# Reshaping a nanobody against an ArsR/SmtB family transcription factor

The target, an ArsR/SmtB family transcription factor from Lactobacillaceae: MKKQTQATEASINVFKALADPIRLAIIRYLRQHDQALSCGEIGQAMQISKTSGSYHFKILQEAGLITVRKVGREKFVKLDRVTFDHYLIHFWQNL

The starting nanobody: QVQLQESGGGLVQAGGSLRLSCTVSGRTFNDGITGWFRQAAGKGREFVAAMELRDDTTYHTDSVKGRFTISKDSAKNTMYLQMNSLKPEDTAVYYCAHQPSSDEDFDLESAKNWGQGTQVTVSS

A model of the two together, with the target as the first chain:
């Protein structure tokens, strides 16, 4: 019962995180480069402010779609493809 | 307890190359993050490059991207920093650092182990 509720909530968070043109563009950019990228590089590519970038990264991170690690003074972002594939490829089967 | 020993520093002319080594002992060289920081005279210590040991993800600060390459030799428990196209601005003491946790930050406050440093001097 609670396991079912948690799985449904996680799926909702993934779809909410992807339901934004900027966040979808961030995911596409990360996929195209297939590596960890700094928040600054992603923000520049998306033409968004540092504050706007941090807002979007937080939503993606909380949904489990990216990992963020502070390396030096910069935050680096990497796509979490296992979580992404799990919730989107198997969505029908997980209902 | 992890112990780190750097080597390979020296004096080189601008445009030249050096390869730094960081030998890691006291732990399996297969998890966490190991990398390089540098400190120029009168400046704070800043991040240069690092590698996740589990999946080989690399990180580079913007000023060295394309010029410095980080690599490892797991059989020798050694991390390398290949520094090409060196500039006088790259002159610094280079420190190897290690963070054994894959979930924690890799910065001055959170890195668990540090080497003693090796001097790199780039003359014009």
């Amino acid at each position: 019962m609670k396991k079912q509720t948690q799985a449904t909530e996680a799926s909702i968070n993934v779809f909410k995180a992807l339901a934004d043109p900027i966040r979808l563009a961030i995911i596409r950019y990360l996929r195209q480069h297939d590596q960890a990228l700094s928040c600054g590089e992603i923000g520049q590519a998306m033409q968004i402010s540092k504050t706007s970038g941090s807002y979007h990264f937080k939503i993606l991170q909380e949904a489990g779609l990216i990992t963020v690690r502070k390396v030096g003074r910069e935050k680096f972002v990497k796509l979490d493809r296992v979580t992404f594939d799990h919730y989107l490829i198997h969505f029908w089967q997980n209902l | 307890q992890v112990q780190l020993q750097e080597s390979g520093g020296g004096l080189v002319q601008a445009g030249g190359s050096l390869r730094l080594s960081c030998t890691v002992s006291g732990r399996t060289f297969n998890d966490g993050i190991t990398g390089w920081f540098r400190q120029a005279a009168g400046k704070g210590r800043e991040f240069v490059a690092a590698m996740e040991l589990r999946d080989d993800t690399t990180y580079h600060t913007d000023s060295v991207k394309g010029r410095f390459t980080i690599s490892k030799d797991s059989a020798k428990n050694t991390m390398y920093l290949q520094m090409n196209s060196l500039k006088p601005e790259d002159t610094a003491v280079y420190y190897c650092a290690h963070q054994p946790s894959s979930d924690e930050d890799f910065d001055l406050e959170s890195a668990k182990n540090w080497g003693q440093g090796t001097q790199v001097t780039v003359s014009s």

Residues are numbered sequentially along each chain, without an antibody scheme. The site on the target comprises strand residues R69, K70, V71, E74, F76 and K78, loop residues D34 to S38 and G72, and helical E41. Its three basic residues accompany a nonpolar patch of A36, V71 and F76, and the nanobody meets it mainly with CDR2, CDR3 and some framework. Every structure and effect described here is computed, not measured.

## Round 1: I33→V / S102→N

These replacements leave predicted binding essentially unchanged. In CDR1, the shorter valine only grazes target R69, against which isoleucine rests. In CDR3, N102 keeps serine's backbone hydrogen bond to R69. The starting nanobody remains the working design.

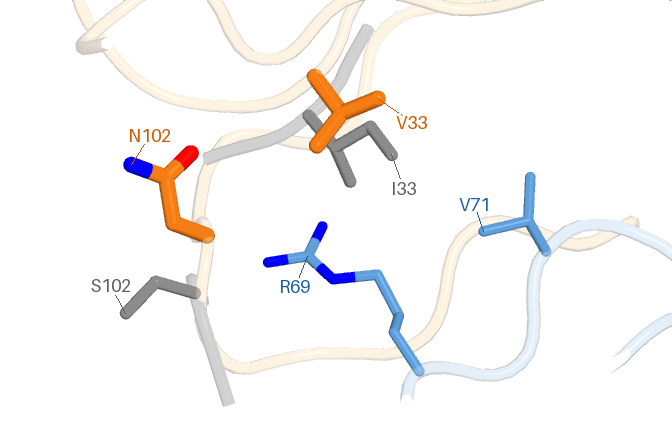
I33→V / S102→N beside target R69 and V71, with old side chains gray, new ones orange and target residues blue. Dashes in these pictures mark polar contacts in a single prediction; some don't hold up in repeat predictions, and the text doesn't count them.

## Round 2: S102→G / D103→Y

Predicted binding holds level, and the pair is set aside. G102 loses its hold on the target, but Y103 picks up a backbone hydrogen bond to target R69, which aspartate hardly reaches. Neighboring CDR3 positions seem able to trade this job.

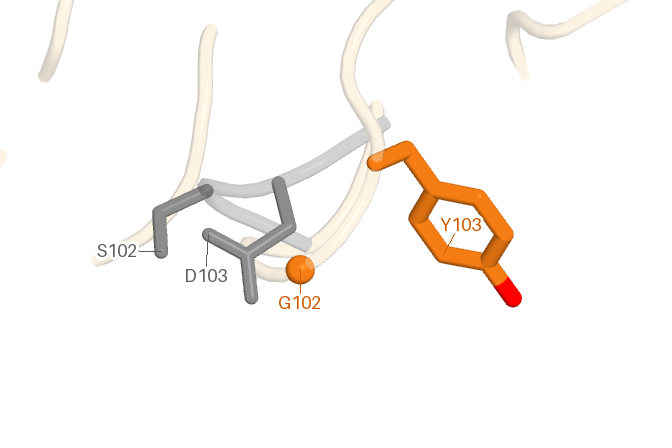
S102→G / D103→Y, with the old binder laid onto the new pose and no target residue close enough to draw.

## Round 3: E52→D / D107→T

This pair is predicted to boost binding and enters the working design. In CDR2, the shorter D52 preserves the salt bridge to target R69. In CDR3, T107 gives up a salt bridge to target K70 and contact with G72, and simply lies against K70.

Two hydrogen bonds appear, from binder Y59 to R69 and from binder D105 to the K70 backbone, although binder S101 loses its bond to R69. The new bonds may outweigh the losses, but neither replacement can be credited alone.

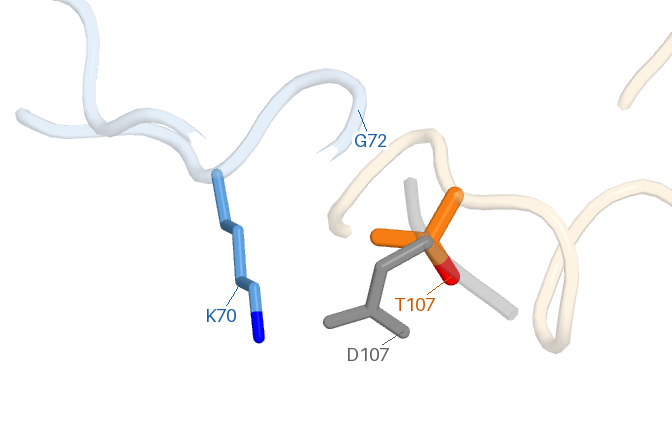
D107→T with target K70 and G72.

## Round 4: Y59→E / F106→V

Predicted binding is much weaker, and the variant is dropped. It has no reliable docked structure, so we can only consider what is removed. Y59 in CDR2 covers target A36, V71 and F76, while F106 in CDR3 leans on V71 and pairs its backbone with K70 and G72. Losing both rings and putting a charge against the nonpolar patch is plausibly costly.

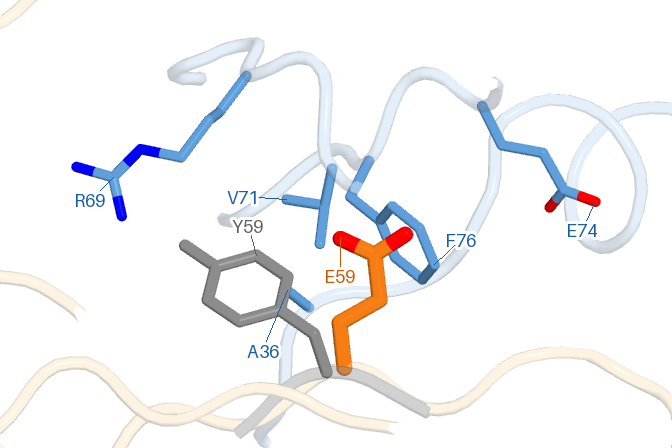
Y59→E laid onto the earlier pose, with target A36, R69, V71, E74 and F76.

## Round 5: T58→W / T107→Y

Together these are predicted to diminish binding, so both threonines stay. W58 in CDR2 merely brushes target Q35 and A36, as threonine does, so its bulk buys no new contact. Y107 lies against target G72 instead of K70. Either ring could be responsible.

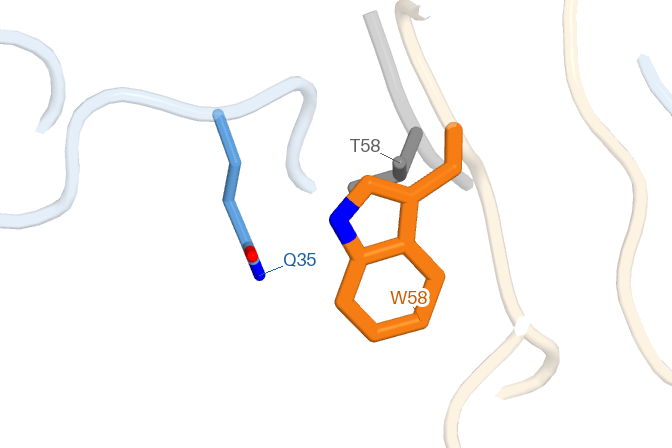
T58→W beside target Q35.

## Round 6: D55→E / F106→L

Predicted binding is about the same, and the working design stands. E55 in CDR2 retains the salt bridge to target K78. L106 keeps both backbone bonds but loses the packing on target V71, while binder F37 gains contact with G72 and T61 bonds to E74. A ring at 106 is apparently dispensable here, perhaps because those contacts compensate.

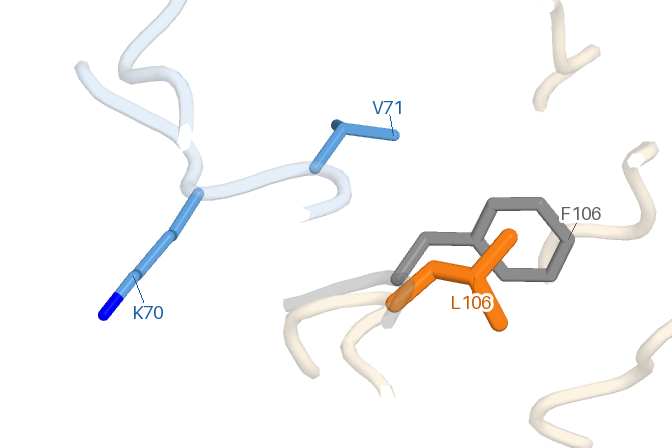
F106→L with target K70 and V71.

## Round 7: F106→Y / A111→L

Predicted binding is stronger, and both replacements are carried forward. Y106 makes the same contacts as phenylalanine, pairing with the backbone of target K70 and G72 and packing on V71. Position 111 in CDR3 has no stable target contact with either side chain.

Binder R54 no longer sits near the like-charged R69, but that also happens in rounds 5 and 6 without benefit. The contacts do not explain this gain.

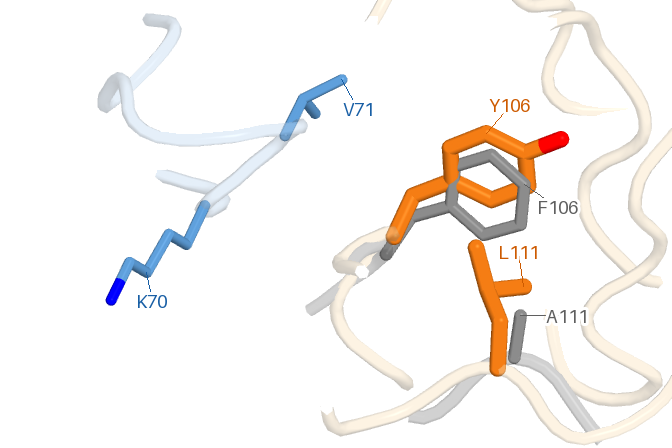
F106→Y / A111→L with target K70 and V71.

## Round 8: Y59→L / T107→S

With these two, predicted binding is weaker, and neither is kept. S107 still lies against target K70. L59 reaches target A36 and F76 but loses V71 and, having no hydroxyl, the hydrogen bond to R69. Framework F47 also loses target G72. The contacts point toward position 59, where greasiness alone seems insufficient.

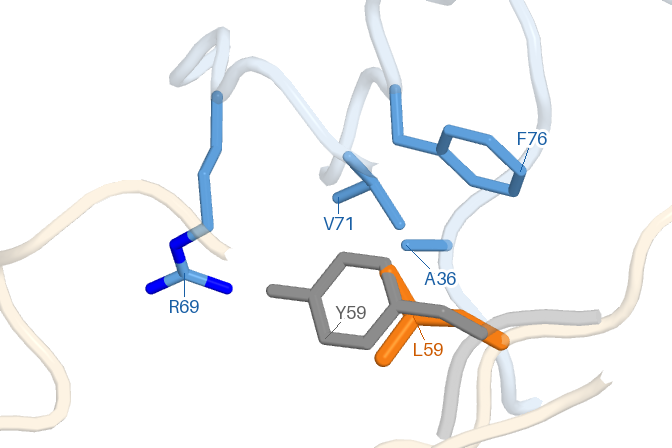
Y59→L with target A36, R69, V71 and F76.

## Round 9: E104→G / D105→E

This CDR3 pair makes no real difference to predicted binding and is left out. G104 keeps the bond to target R69, which uses the binder's backbone and needs no side chain. E105 still packs on target K70 but loses aspartate's hydrogen bond to its backbone.

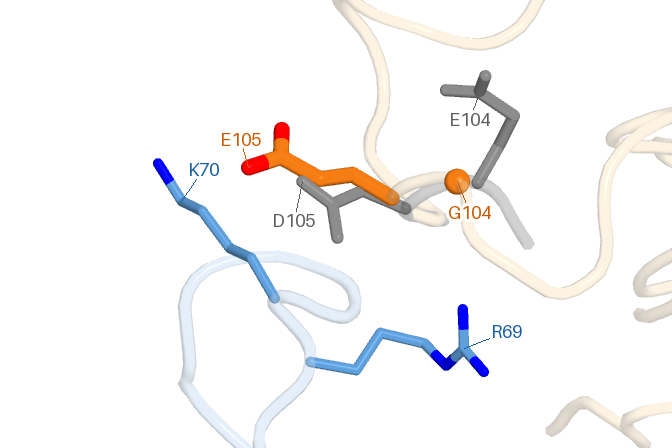
E104→G / D105→E with target R69 and K70.

## Round 10: T57→V / E104→G

The combination is predicted to boost binding and joins the working design. In CDR2, valine swaps threonine's hydroxyl for a methyl. It gives up a hydrogen bond to target K78, keeps the packing on A36 and K78, and adds Q35. G104 again preserves its bond to R69.

Nonpolar packing may suit position 57, since lysine and glutamine have hydrocarbon stems. Round 9 hints that valine supplies the gain, but glycine has a different partner there, so this is uncertain.

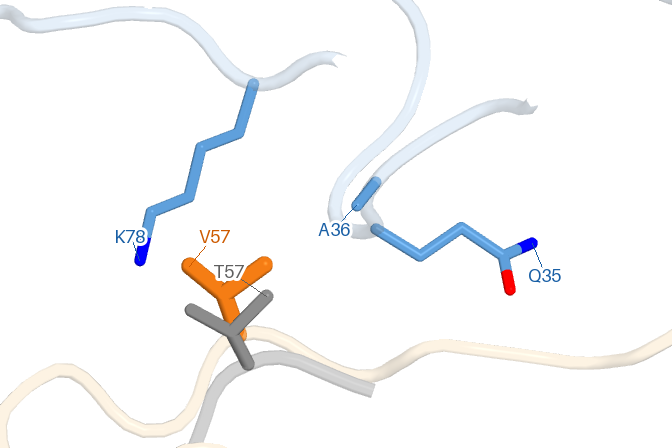
T57→V with target Q35, A36 and K78.

## Round 11: T58→G / Y106→S

Predicted binding is far weaker, so the working design is retained. G58 preserves threonine's backbone pairing with target A36. S106 keeps the bond to K70 but loses both the G72 bond and the V71 packing. Binder Y59 also slips off V71, and S102 off R69. A small polar residue at 106 probably supports this region poorly, though glycine may also loosen CDR2.

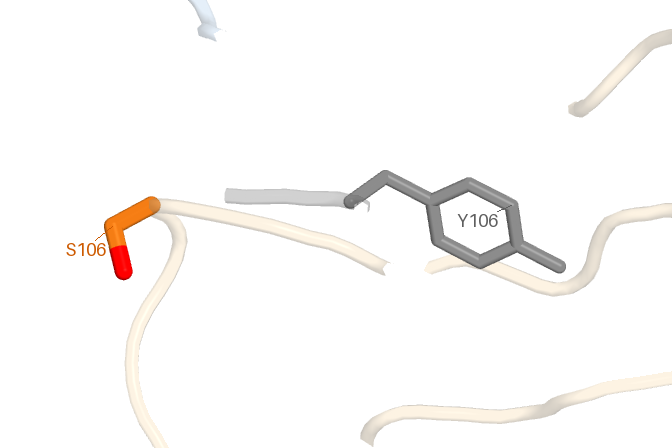
Y106→S, with the old binder laid onto the new pose and no target residue close enough to draw.

## Round 12: Y59→W / Y106→V

These replacements are predicted to diminish binding sharply and are discarded. V106 retains tyrosine's contacts. W59 packs on target A36, R69 and F76, but loses V71 and the hydrogen bond to R69, as leucine does. Binder H60 also loses its bond to target Q35, and T107 leaves K70. The larger ring may fit badly, though V106 features in round 4 too and may share the blame.

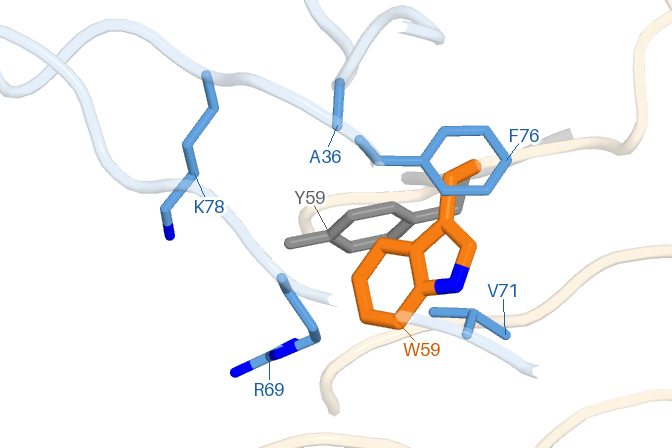
Y59→W with target A36, R69, V71, F76 and K78.

## Round 13: D52→T / Y59→N

Predicted binding is much weaker, and the pair is not adopted. The nanobody docks differently. D52, which by now bridges both target R69 and K78, gives way to a neutral threonine with only a hydrogen bond to R69. N59 bonds to the backbone of target V71 and touches F76, but loses A36 and R69. Removing charge and nonpolar coverage together probably undermines the earlier pose.

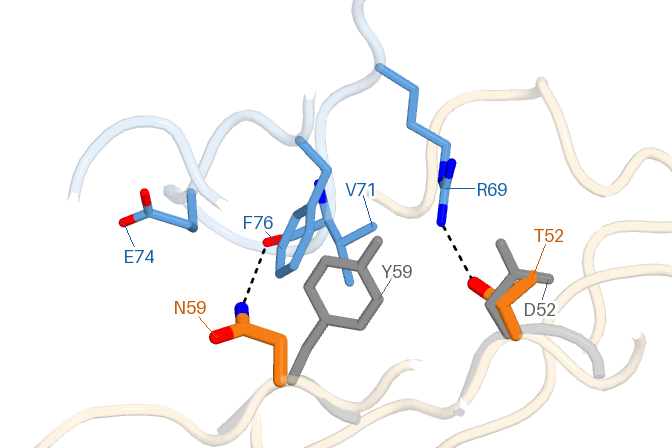
D52→T / Y59→N, with the old binder laid onto the new pose, beside target R69, V71, E74 and F76.

## Round 14: G104→S / D105→Y

Here predicted binding is far weaker, and the working design carries on. The backbone at 104 switches from target R69 to K70. Y105 packs on K70 without aspartate's hydrogen bond. Round 9 tolerates losing that bond, so the missing negative charge, the added bulk or the shifted backbone is a likelier cause.

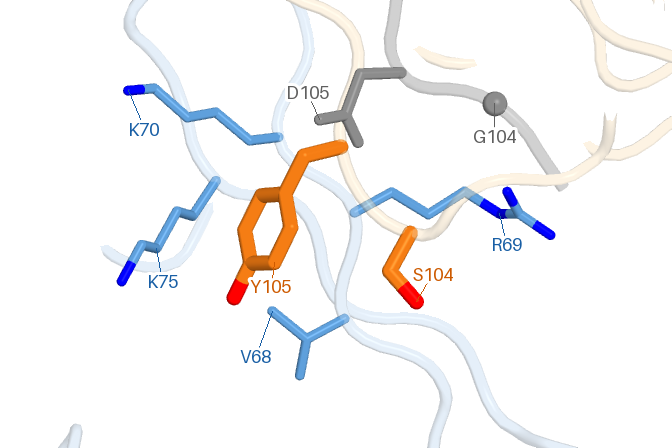
G104→S / D105→Y with target V68, R69, K70 and K75.

## Round 15: D52→W / D105→Q

This pair is predicted to diminish binding greatly and is set aside. No dependable pose emerges. Both replacements remove an acid facing a basic target residue: D52 at R69 and K78, and D105 at K70. Tryptophan may also crowd the interface.

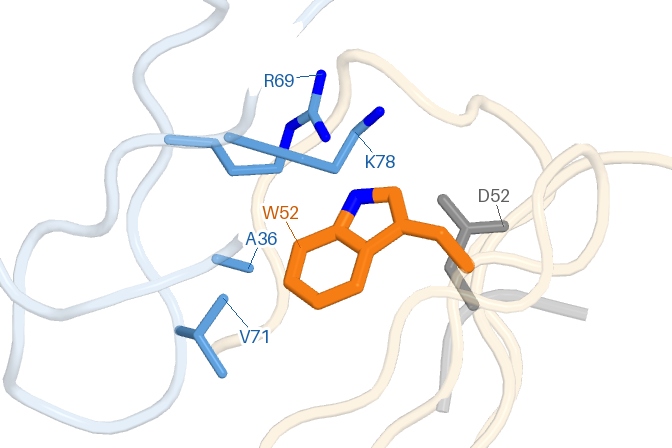
D52→W with target A36, R69, V71 and K78.

## Round 16: S102→W / D105→L

Predicted binding is weaker, and neither replacement is kept. W102 trades a backbone bond to target R69 for packing on R69 and V71. L105 touches target K70 without hydrogen bonding. R69 also loses its contacts with binder I33, Y59 and G104, whose backbone moves to K70. The new packing seems a poor exchange for that network.

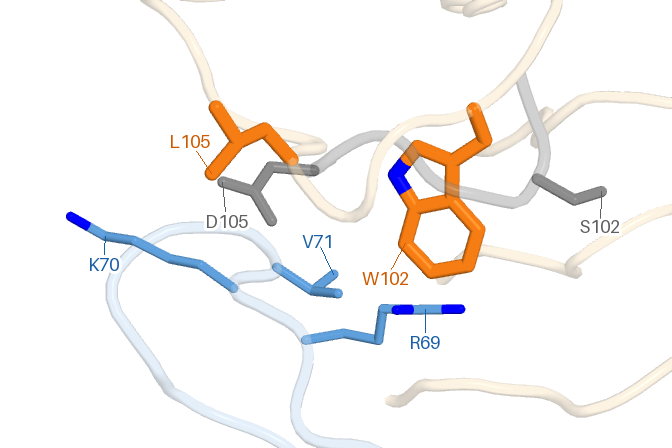
S102→W / D105→L with target R69, K70 and V71.

## The resulting design

The best design overall is the one from round 10, carrying E52→D / T57→V / E104→G / F106→Y / D107→T / A111→L. Its predicted binding is much stronger than that of the starting nanobody, with moderate confidence in the modelled interface.

Its sequence: QVQLQESGGGLVQAGGSLRLSCTVSGRTFNDGITGWFRQAAGKGREFVAAMDLRDDVTYHTDSVKGRFTISKDSAKNTMYLQMNSLKPEDTAVYYCAHQPSSDGDYTLESLKNWGQGTQVTVSS

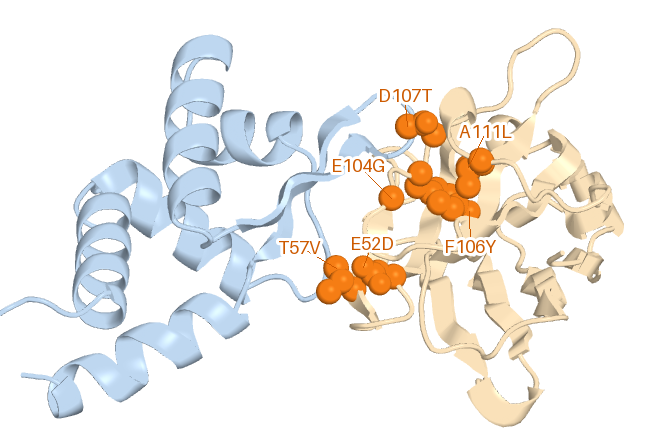
The whole final complex, with the target pale blue, the binder pale orange and side chains that differ from the start as orange spheres.

## What this target wants

The predictions favor acids facing the target's basic residues: aspartate at binder position 52 for R69 and K78, and aspartate or glutamate at 55 for K78 and at 105 beside K70. They favor tyrosine at 59, which covers A36, V71 and F76 while bonding to R69. At 106, where the backbone pairs with K70 and G72, they favor a large, mostly nonpolar side chain, with tyrosine in the best design. Compact valine at 57 and threonine at 107 suit the neighboring surfaces, while 102 and 104 work through backbone bonds to R69.

The changes to avoid, on these predictions, are replacing Y59, neutralizing 52 or 105, shrinking 106 to valine or serine, and adding large rings at 58, 102 or 107. Since all replacements come in pairs, each preference remains an inference.